Nanobody variants against the bacterial UPF0250 protein EV695_4011

The surface that this nanobody covers on the bacterial UPF0250 protein EV695_4011 lies mostly near the target's C-terminus, where a helix leads through a short loop into a strand. It presents a mix of hydrophobic side chains, polar side chains and exposed backbone.

Target sequence: MTVQDEETLIEFPCEFPVKVMGAAIPEFHSAVDKIVKTHDPEYNPDQTKQNTSKTGKYVSLTLTIHAKDKPQLDALYQDLTNHELVVWAL

Starting nanobody sequence: QLQLVESGGGLVQAGGSMRLSCAASGFSSNDNVGWHRQAPGKQRELVAKISPSSTLYDDSVKGRFTISRDNTKNTVYLQMNSLKVEDTAVYYCAAQAMIRFYASLYWGQGTQVTVSS

Predicted structure:
């Protein structure tokens, strides 16, 4: 069963958590860092949490984004989810 | 209202082919759509994803499965060839609504694929 929140009002600026899933390879981590830095120059990779799937095939990164406004956050999500190494950005 | 409806599953002999469809009502051609599968006793895992600019396949299906999209019908397909018994699973369609501020992953109900030897 899926409960959808159609829209939640967020007050900007804020720290916003973004979870990104992809293949457990170094190229995935590098691609995510590059995309995030493009959209959030204040990005601190030390705050990023990593979890690896039970099979070890996939990893999720939980990013802390300094979100300034909705267009910035939307653009970040679009760049992440459109990258060939990214499965989902949530 | 956003909705994902899978179809096309069933019973097939090993070595055979099957095509799954995902009707993605309310989603746009810019939304990412993927297929996941869950075999008995296993975690749901990625099979394939399609985005406007790329496709992604799990290594276990590369060369055998093809994901494609018909934007005029808001439908995503998974063509499965050279099927193996280990491909037996419930296959789920998943999608992200790219316009939503809170990116959410939507799931269909699943369709059973059973590959017999």

All structures and effects on binding come from computer modelling, and none is measured. Residues are numbered sequentially along each chain, without an antibody numbering scheme.

Problem. How do K49S and P52L, both in the binder's CDR2, affect the starting design?

Solution. The pair brings a large predicted loss. Binder K49 hydrogen-bonds to the backbone of target T81, V86 and V87 and rests against V87 and W88, while P52 only grazes target N82. The variant cannot be placed reliably on the target. Serine is probably too short to replace lysine's bonds, although this design does not separate the edits.

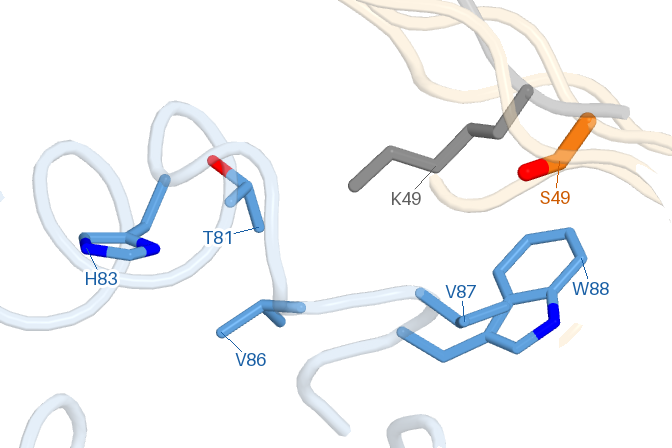
K49S is shown near target T81, V86, V87 and W88, with the old side chain gray, the new one orange and target residues blue. Throughout, dashed lines are the polar contacts of just the one model drawn; the text follows the consensus of the predictions, so the two can differ.

Problem. What happens when the starting design takes Q96M and A103K in CDR3?

Solution. It becomes a poorer predicted binder. Binder Q96 lies against target W88 and hydrogen-bonds to the A89 backbone, and binder A103 touches target L90. Methionine cannot make the same bond, and lysine brings charge to a hydrophobic spot. Either could be responsible, since the new arrangement is uncertain.

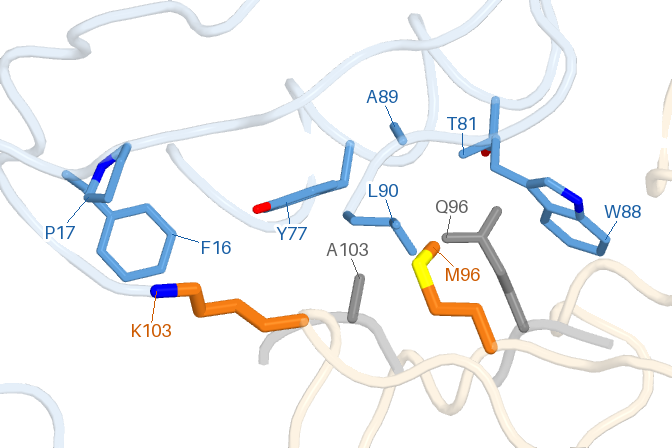
Q96M and A103K appear with target Y77, W88, A89 and L90.

Problem. How does the starting design fare with N32A in CDR1 and F101Y in CDR3?

Solution. Together the edits are predicted to be advantageous. Binder N32 hydrogen-bonds to target T81, whereas A32 sits against target W88. Neither aromatic residue at binder position 101 makes a lasting contact here, and A103 loosens from target L90. A small nonpolar group may suit the tryptophan, but neither edit can take sole credit. Both carry forward into the best design so far.

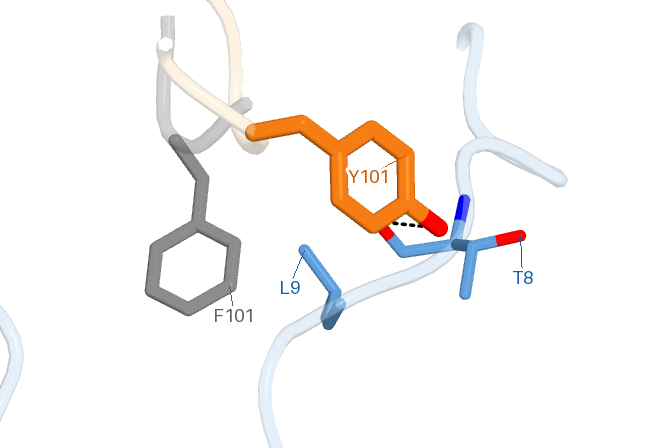
F101Y is drawn with target T8 and L9, with the old binder overlaid on the new pose.

Problem. What does L56Y in CDR2 do to the best design so far?

Solution. This edit is predicted to be very damaging. Binder L56 nestles against target V87, a pairing of aliphatic side chains. Tyrosine leaves the model without a dependable complex, perhaps because its rigid, polar-tipped ring does not fit where leucine does.

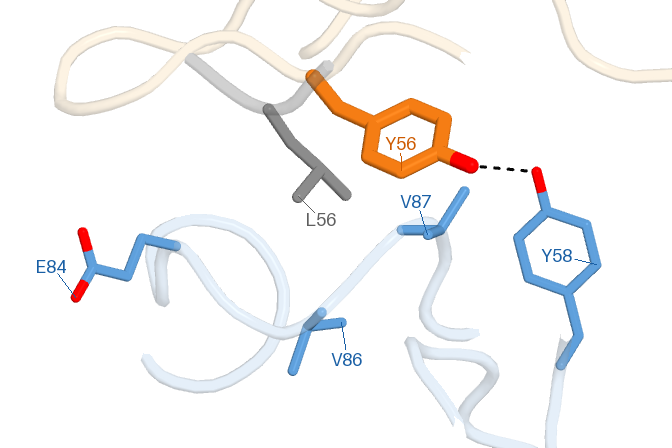
L56Y is shown beside target Y58, E84 and V87.

Problem. What is the effect of combining A103V and L105K in CDR3?

Solution. The result is a far poorer predicted binder. Binder L105 covers target W88 and L90, while A103 now only brushes L90. No trustworthy pose emerges. Placing a charge against those hydrophobic side chains is the likelier cause, though the bulkier valine may contribute.

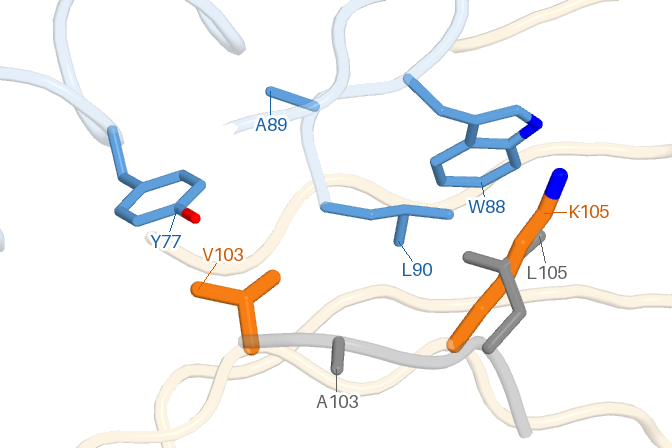
L105K and A103V appear with target Y77, W88 and L90.

Problem. How does a design with S54R in CDR2 and Y102L in CDR3 compare with the best design so far?

Solution. It shows a large predicted loss. Binder S54 hydrogen-bonds to the target N82 backbone and touches E84. Binder Y102 lies against target L73 and Y77 and hydrogen-bonds to D74. The new contacts are uncertain, but leucine lacks both ring and hydroxyl, and arginine may crowd the space that serine occupies.

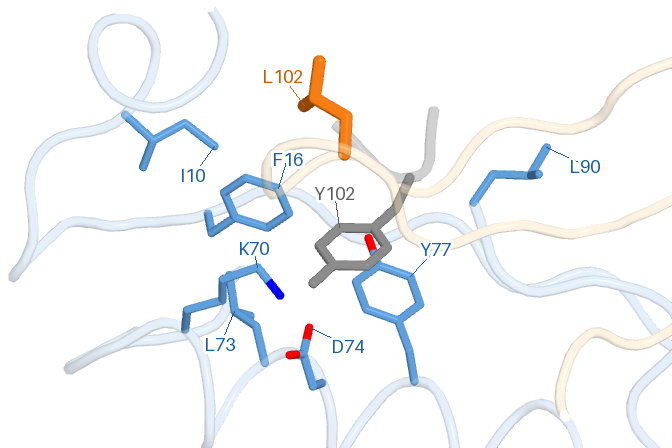
Y102L is shown among target I10, F16, L73, D74 and Y77.

Problem. What follows from R100S alone in CDR3?

Solution. The edit is predicted to be tolerated, with essentially no change. Binder R100 only skims target E6 and E7, and serine makes no consistent contact. Despite the opposite charges, arginine seems to contribute little. The edit is not kept.

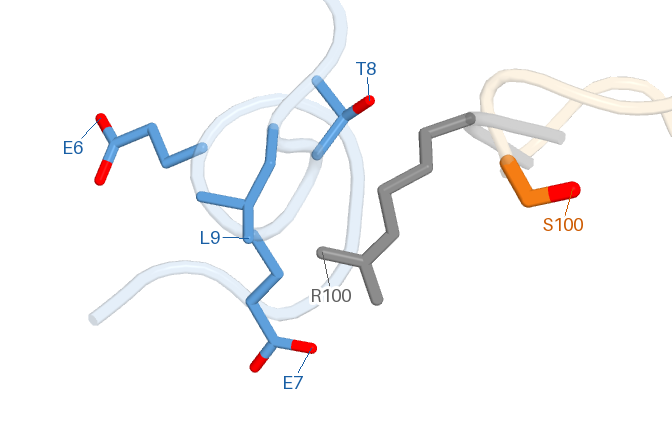
R100S is drawn near target E6 and E7.

Problem. How do S51H in CDR2 and Y101S in CDR3 fare together?

Solution. They make a poorer predicted binder. Binder S51 touches target T81; histidine keeps that contact and adds hydrogen bonds to target Q78 and N82. Binder S53 shifts its bond from the backbone of target N82 to the side chain. Y101 has no stable partner, and S101 merely grazes target E6. These contacts do not explain the loss.

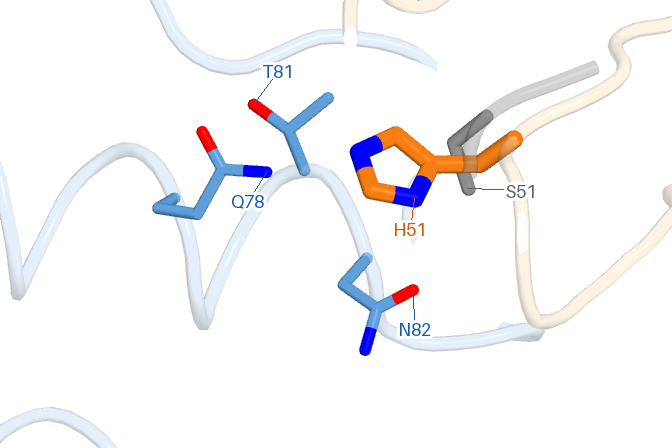
S51H appears with target Q78, T81 and N82.

Problem. What comes of K49L in CDR2 together with S104M in CDR3?

Solution. A large predicted loss follows, and the binder's placement becomes unclear. Leucine is hydrophobic like lysine's stem but cannot donate K49's hydrogen bonds to the backbone of target T81, V86 and V87. Binder S104 has only a glancing contact with target L90, so K49L is the stronger suspect, although methionine's bulk could also matter.

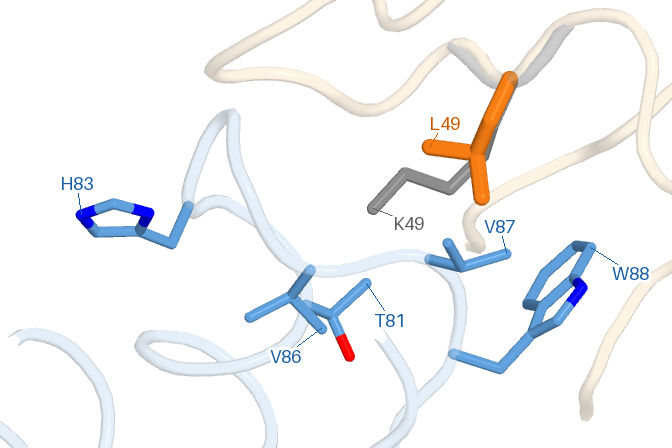
K49L is overlaid on the earlier design's pose beside target T81, V86, V87 and W88.

Problem. What happens when S51H is paired with L105R in CDR3?

Solution. This combination is predicted to be severely damaging. Beforehand, binder S51 meets target T81 and binder L105 meets target W88 and L90; afterwards the model settles on no clear complex. The result resembles the design containing L105K, suggesting that this hydrophobic patch disfavors charge, though both designs carry a second edit.

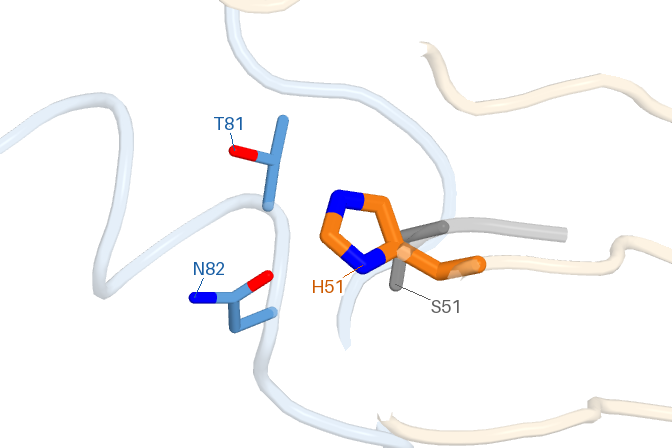
S51H is shown next to target T81 and N82.

Problem. How does the best design so far respond to K49Y alone?

Solution. It becomes a much poorer predicted binder, with no reliable pose. Here the loss belongs to binder position 49 alone. Tyrosine can donate a hydrogen bond, but its stiff, neutral side chain probably cannot mimic the flexible, charged lysine reaching the backbone of target T81, V86 and V87.

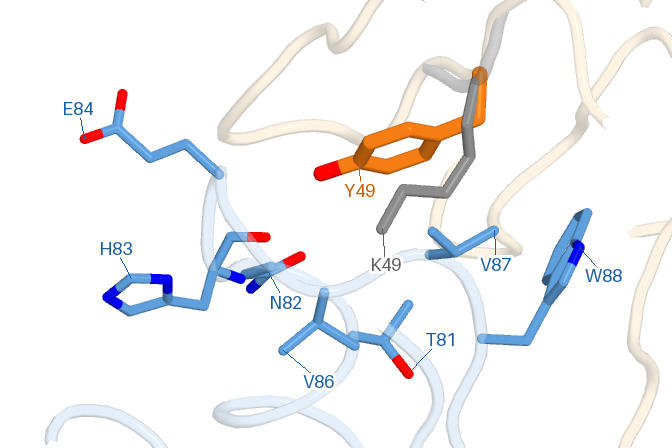
K49Y is superimposed on the earlier design's pose with target T81, H83, V86 and V87.

Problem. What is the effect of G34S in CDR1?

Solution. The edit gives a predicted loss. Binder G34 lies just within reach of target W88, and serine gains no steady contact. Binder H36 loses its hydrogen bond to that tryptophan, A94 loses its contact with it, and K49 trades a backbone bond at target V87 for one at H83. Glycine, having no side chain, apparently leaves room for the ring to settle.

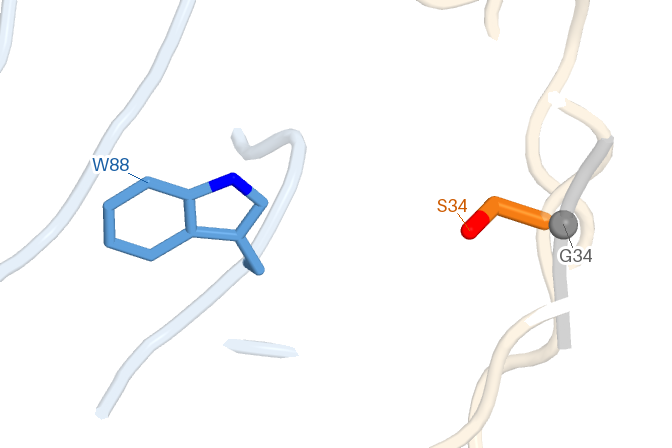
G34S is drawn with target W88.

Problem. What do P52L and S54T do together in CDR2?

Solution. Predicted binding stays about level. Threonine retains a hydroxyl and, like serine, bonds to the target N82 backbone and touches E84. Leucine, like proline, remains at the fringe near target N82. Neither edit is kept, but the result points to K49S as the likely cause of the first design's loss.

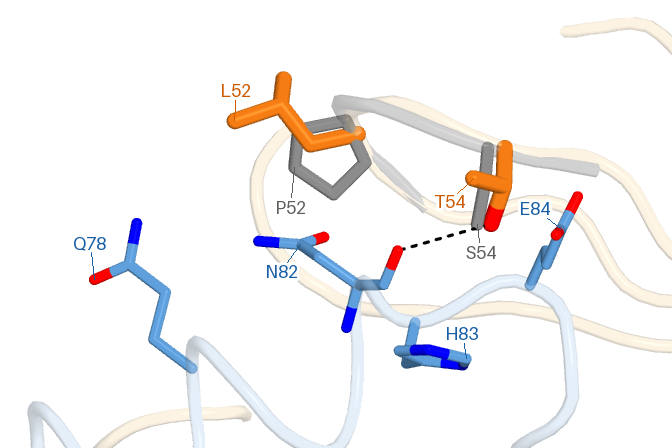
S54T and P52L appear with target Q78, N82 and E84.

Problem. How does R100D in CDR3 compare with the best design so far?

Solution. It yields a predicted gain. Aspartate only brushes target E6 and K70, much as arginine brushes E6 and E7. Elsewhere, binder Q96 gains a hydrogen bond to target T81 and contact with A89, and binder Y101 settles against target I10. Binder K49 loses its bond to target V87, and Y102 leaves target L73 and D74. Since R100S is neutral, removing arginine seems insufficient; aspartate may instead favor a different loop arrangement. R100D carries forward.

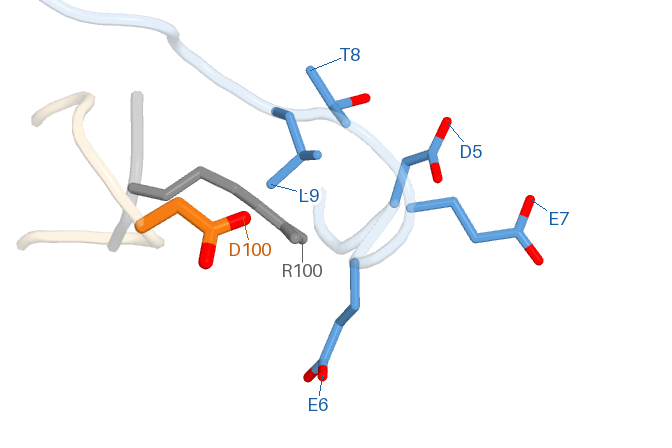
R100D is shown near target D5, E6 and E7.

Problem. What happens when G34D in CDR1 and Y101K in CDR3 are added?

Solution. The pair is predicted to be highly damaging, and no convincing complex forms in the model. Binder Y101 by now lies against target I10, F12, F16 and K70, a largely hydrophobic site whose one positive charge would also disfavor lysine. Aspartate adds bulk and charge beside target W88, where even serine is unfavorable. Either edit could account for the loss.

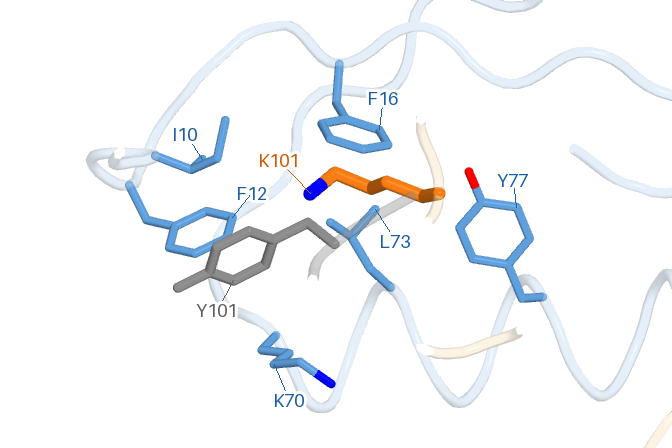
Y101K is overlaid on the earlier design's pose among target I10, F12, F16 and K70.

Problem. What comes of V33M in CDR1 with S53K in CDR2?

Solution. This design is a better predicted binder. Binder S53 hydrogen-bonds to the target N82 backbone, while K53 bonds to N82 through its own backbone and also rests against it. Binder S51 gains a bond to the same asparagine. Position 33 hardly touches target W88 before or after. A closer fit around target N82 may explain the gain, but the edits are not separated, and both carry forward.

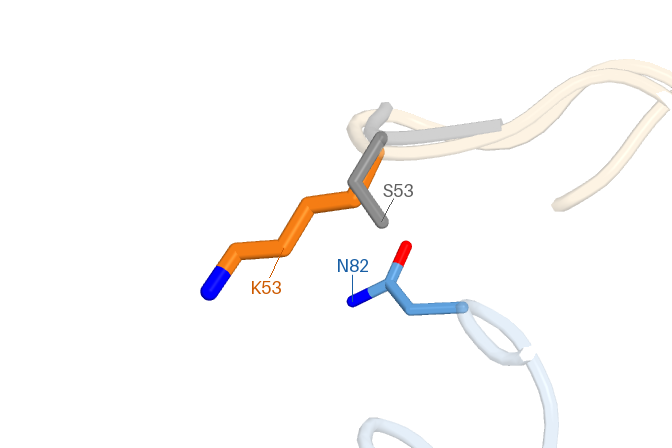
S53K is drawn beside target N82.

Problem. How does L105I in CDR3 affect the best design so far?

Solution. The swap is predicted to be damaging. Isoleucine meets target W88 and L90 just as leucine does, so the contacts alone do not explain it. Branching closer to the backbone may make a less comfortable fit, in which case shape matters here as well as hydrophobicity.

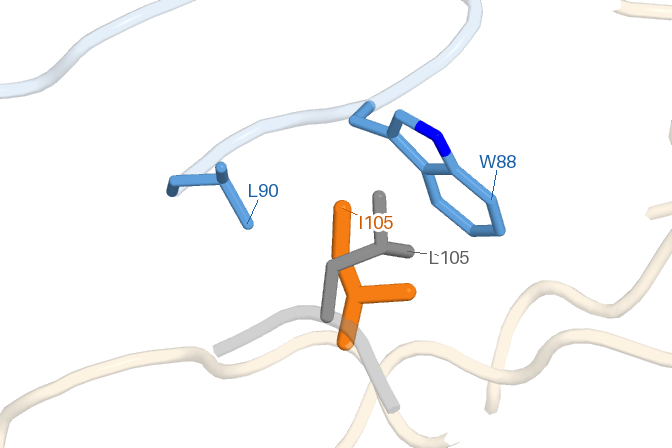
L105I appears with target W88 and L90.

Problem. What does K49R do in CDR2?

Solution. It is predicted to be tolerated, with no clear gain, and is not kept. Lysine here bonds to the backbone of target T81, H83 and V86 and touches V87. Arginine bonds to that of target H83, V86 and V87 and touches V87 and W88. Both are long, positively charged hydrogen-bond donors, which probably sets them apart from serine, leucine and tyrosine.

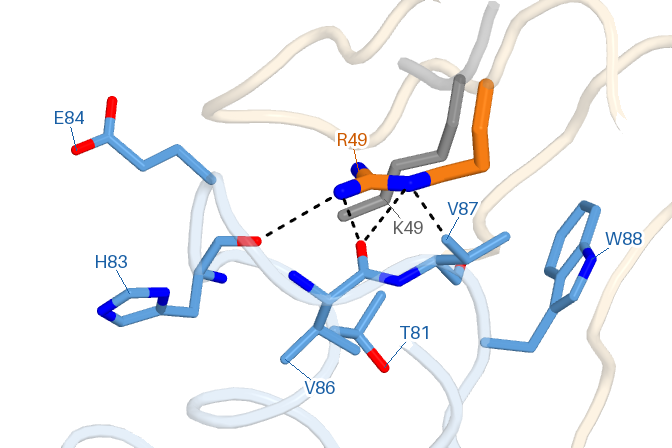
K49R is shown with target T81, H83, V86, V87 and W88.

The best design overall carries N32A, V33M, S53K, R100D and F101Y. It is a far better predicted binder than the start, and its interface is modelled with confidence.

Final nanobody sequence: QLQLVESGGGLVQAGGSMRLSCAASGFSSNDAMGWHRQAPGKQRELVAKISPKSTLYDDSVKGRFTISRDNTKNTVYLQMNSLKVEDTAVYYCAAQAMIDYYASLYWGQGTQVTVSS

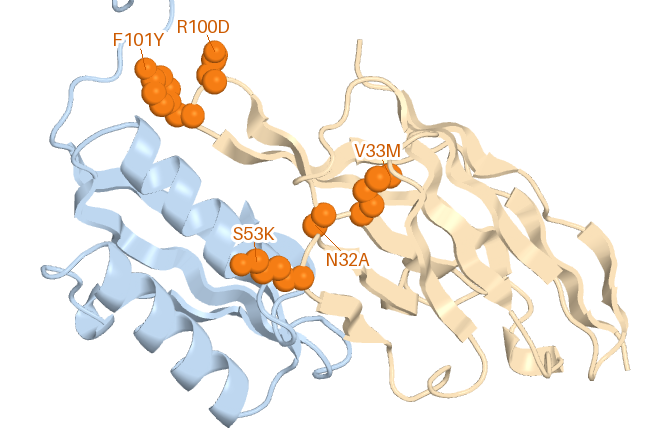
The whole final complex is shown with the target pale blue, the binder pale orange and side chains that differ from the start as orange spheres.

The predictions favor a binder that closely surrounds target W88 and L90. Binder A32, A94, Q96 and L105 lie against the tryptophan, H36 hydrogen-bonds to it, and G34 appears to leave it room. They also favor lysine or arginine at binder position 49 to reach the target backbone, leucine at 56 against target V87, and a small hydroxyl side chain at 54 near target N82. Aromatic residues at binder positions 101 and 102 cover target I10 and F16, while aspartate is the preferred residue of those tried at 100. Binder D58 pairs with target K57, though no edit tests it.

The changes to avoid, according to the predictions, are an uncharged residue at binder position 49, a side chain at 34, tyrosine at 56 and isoleucine at 105. Paired edits also argue, less directly, against positive charge at 105 and against removing the rings at 101 and 102.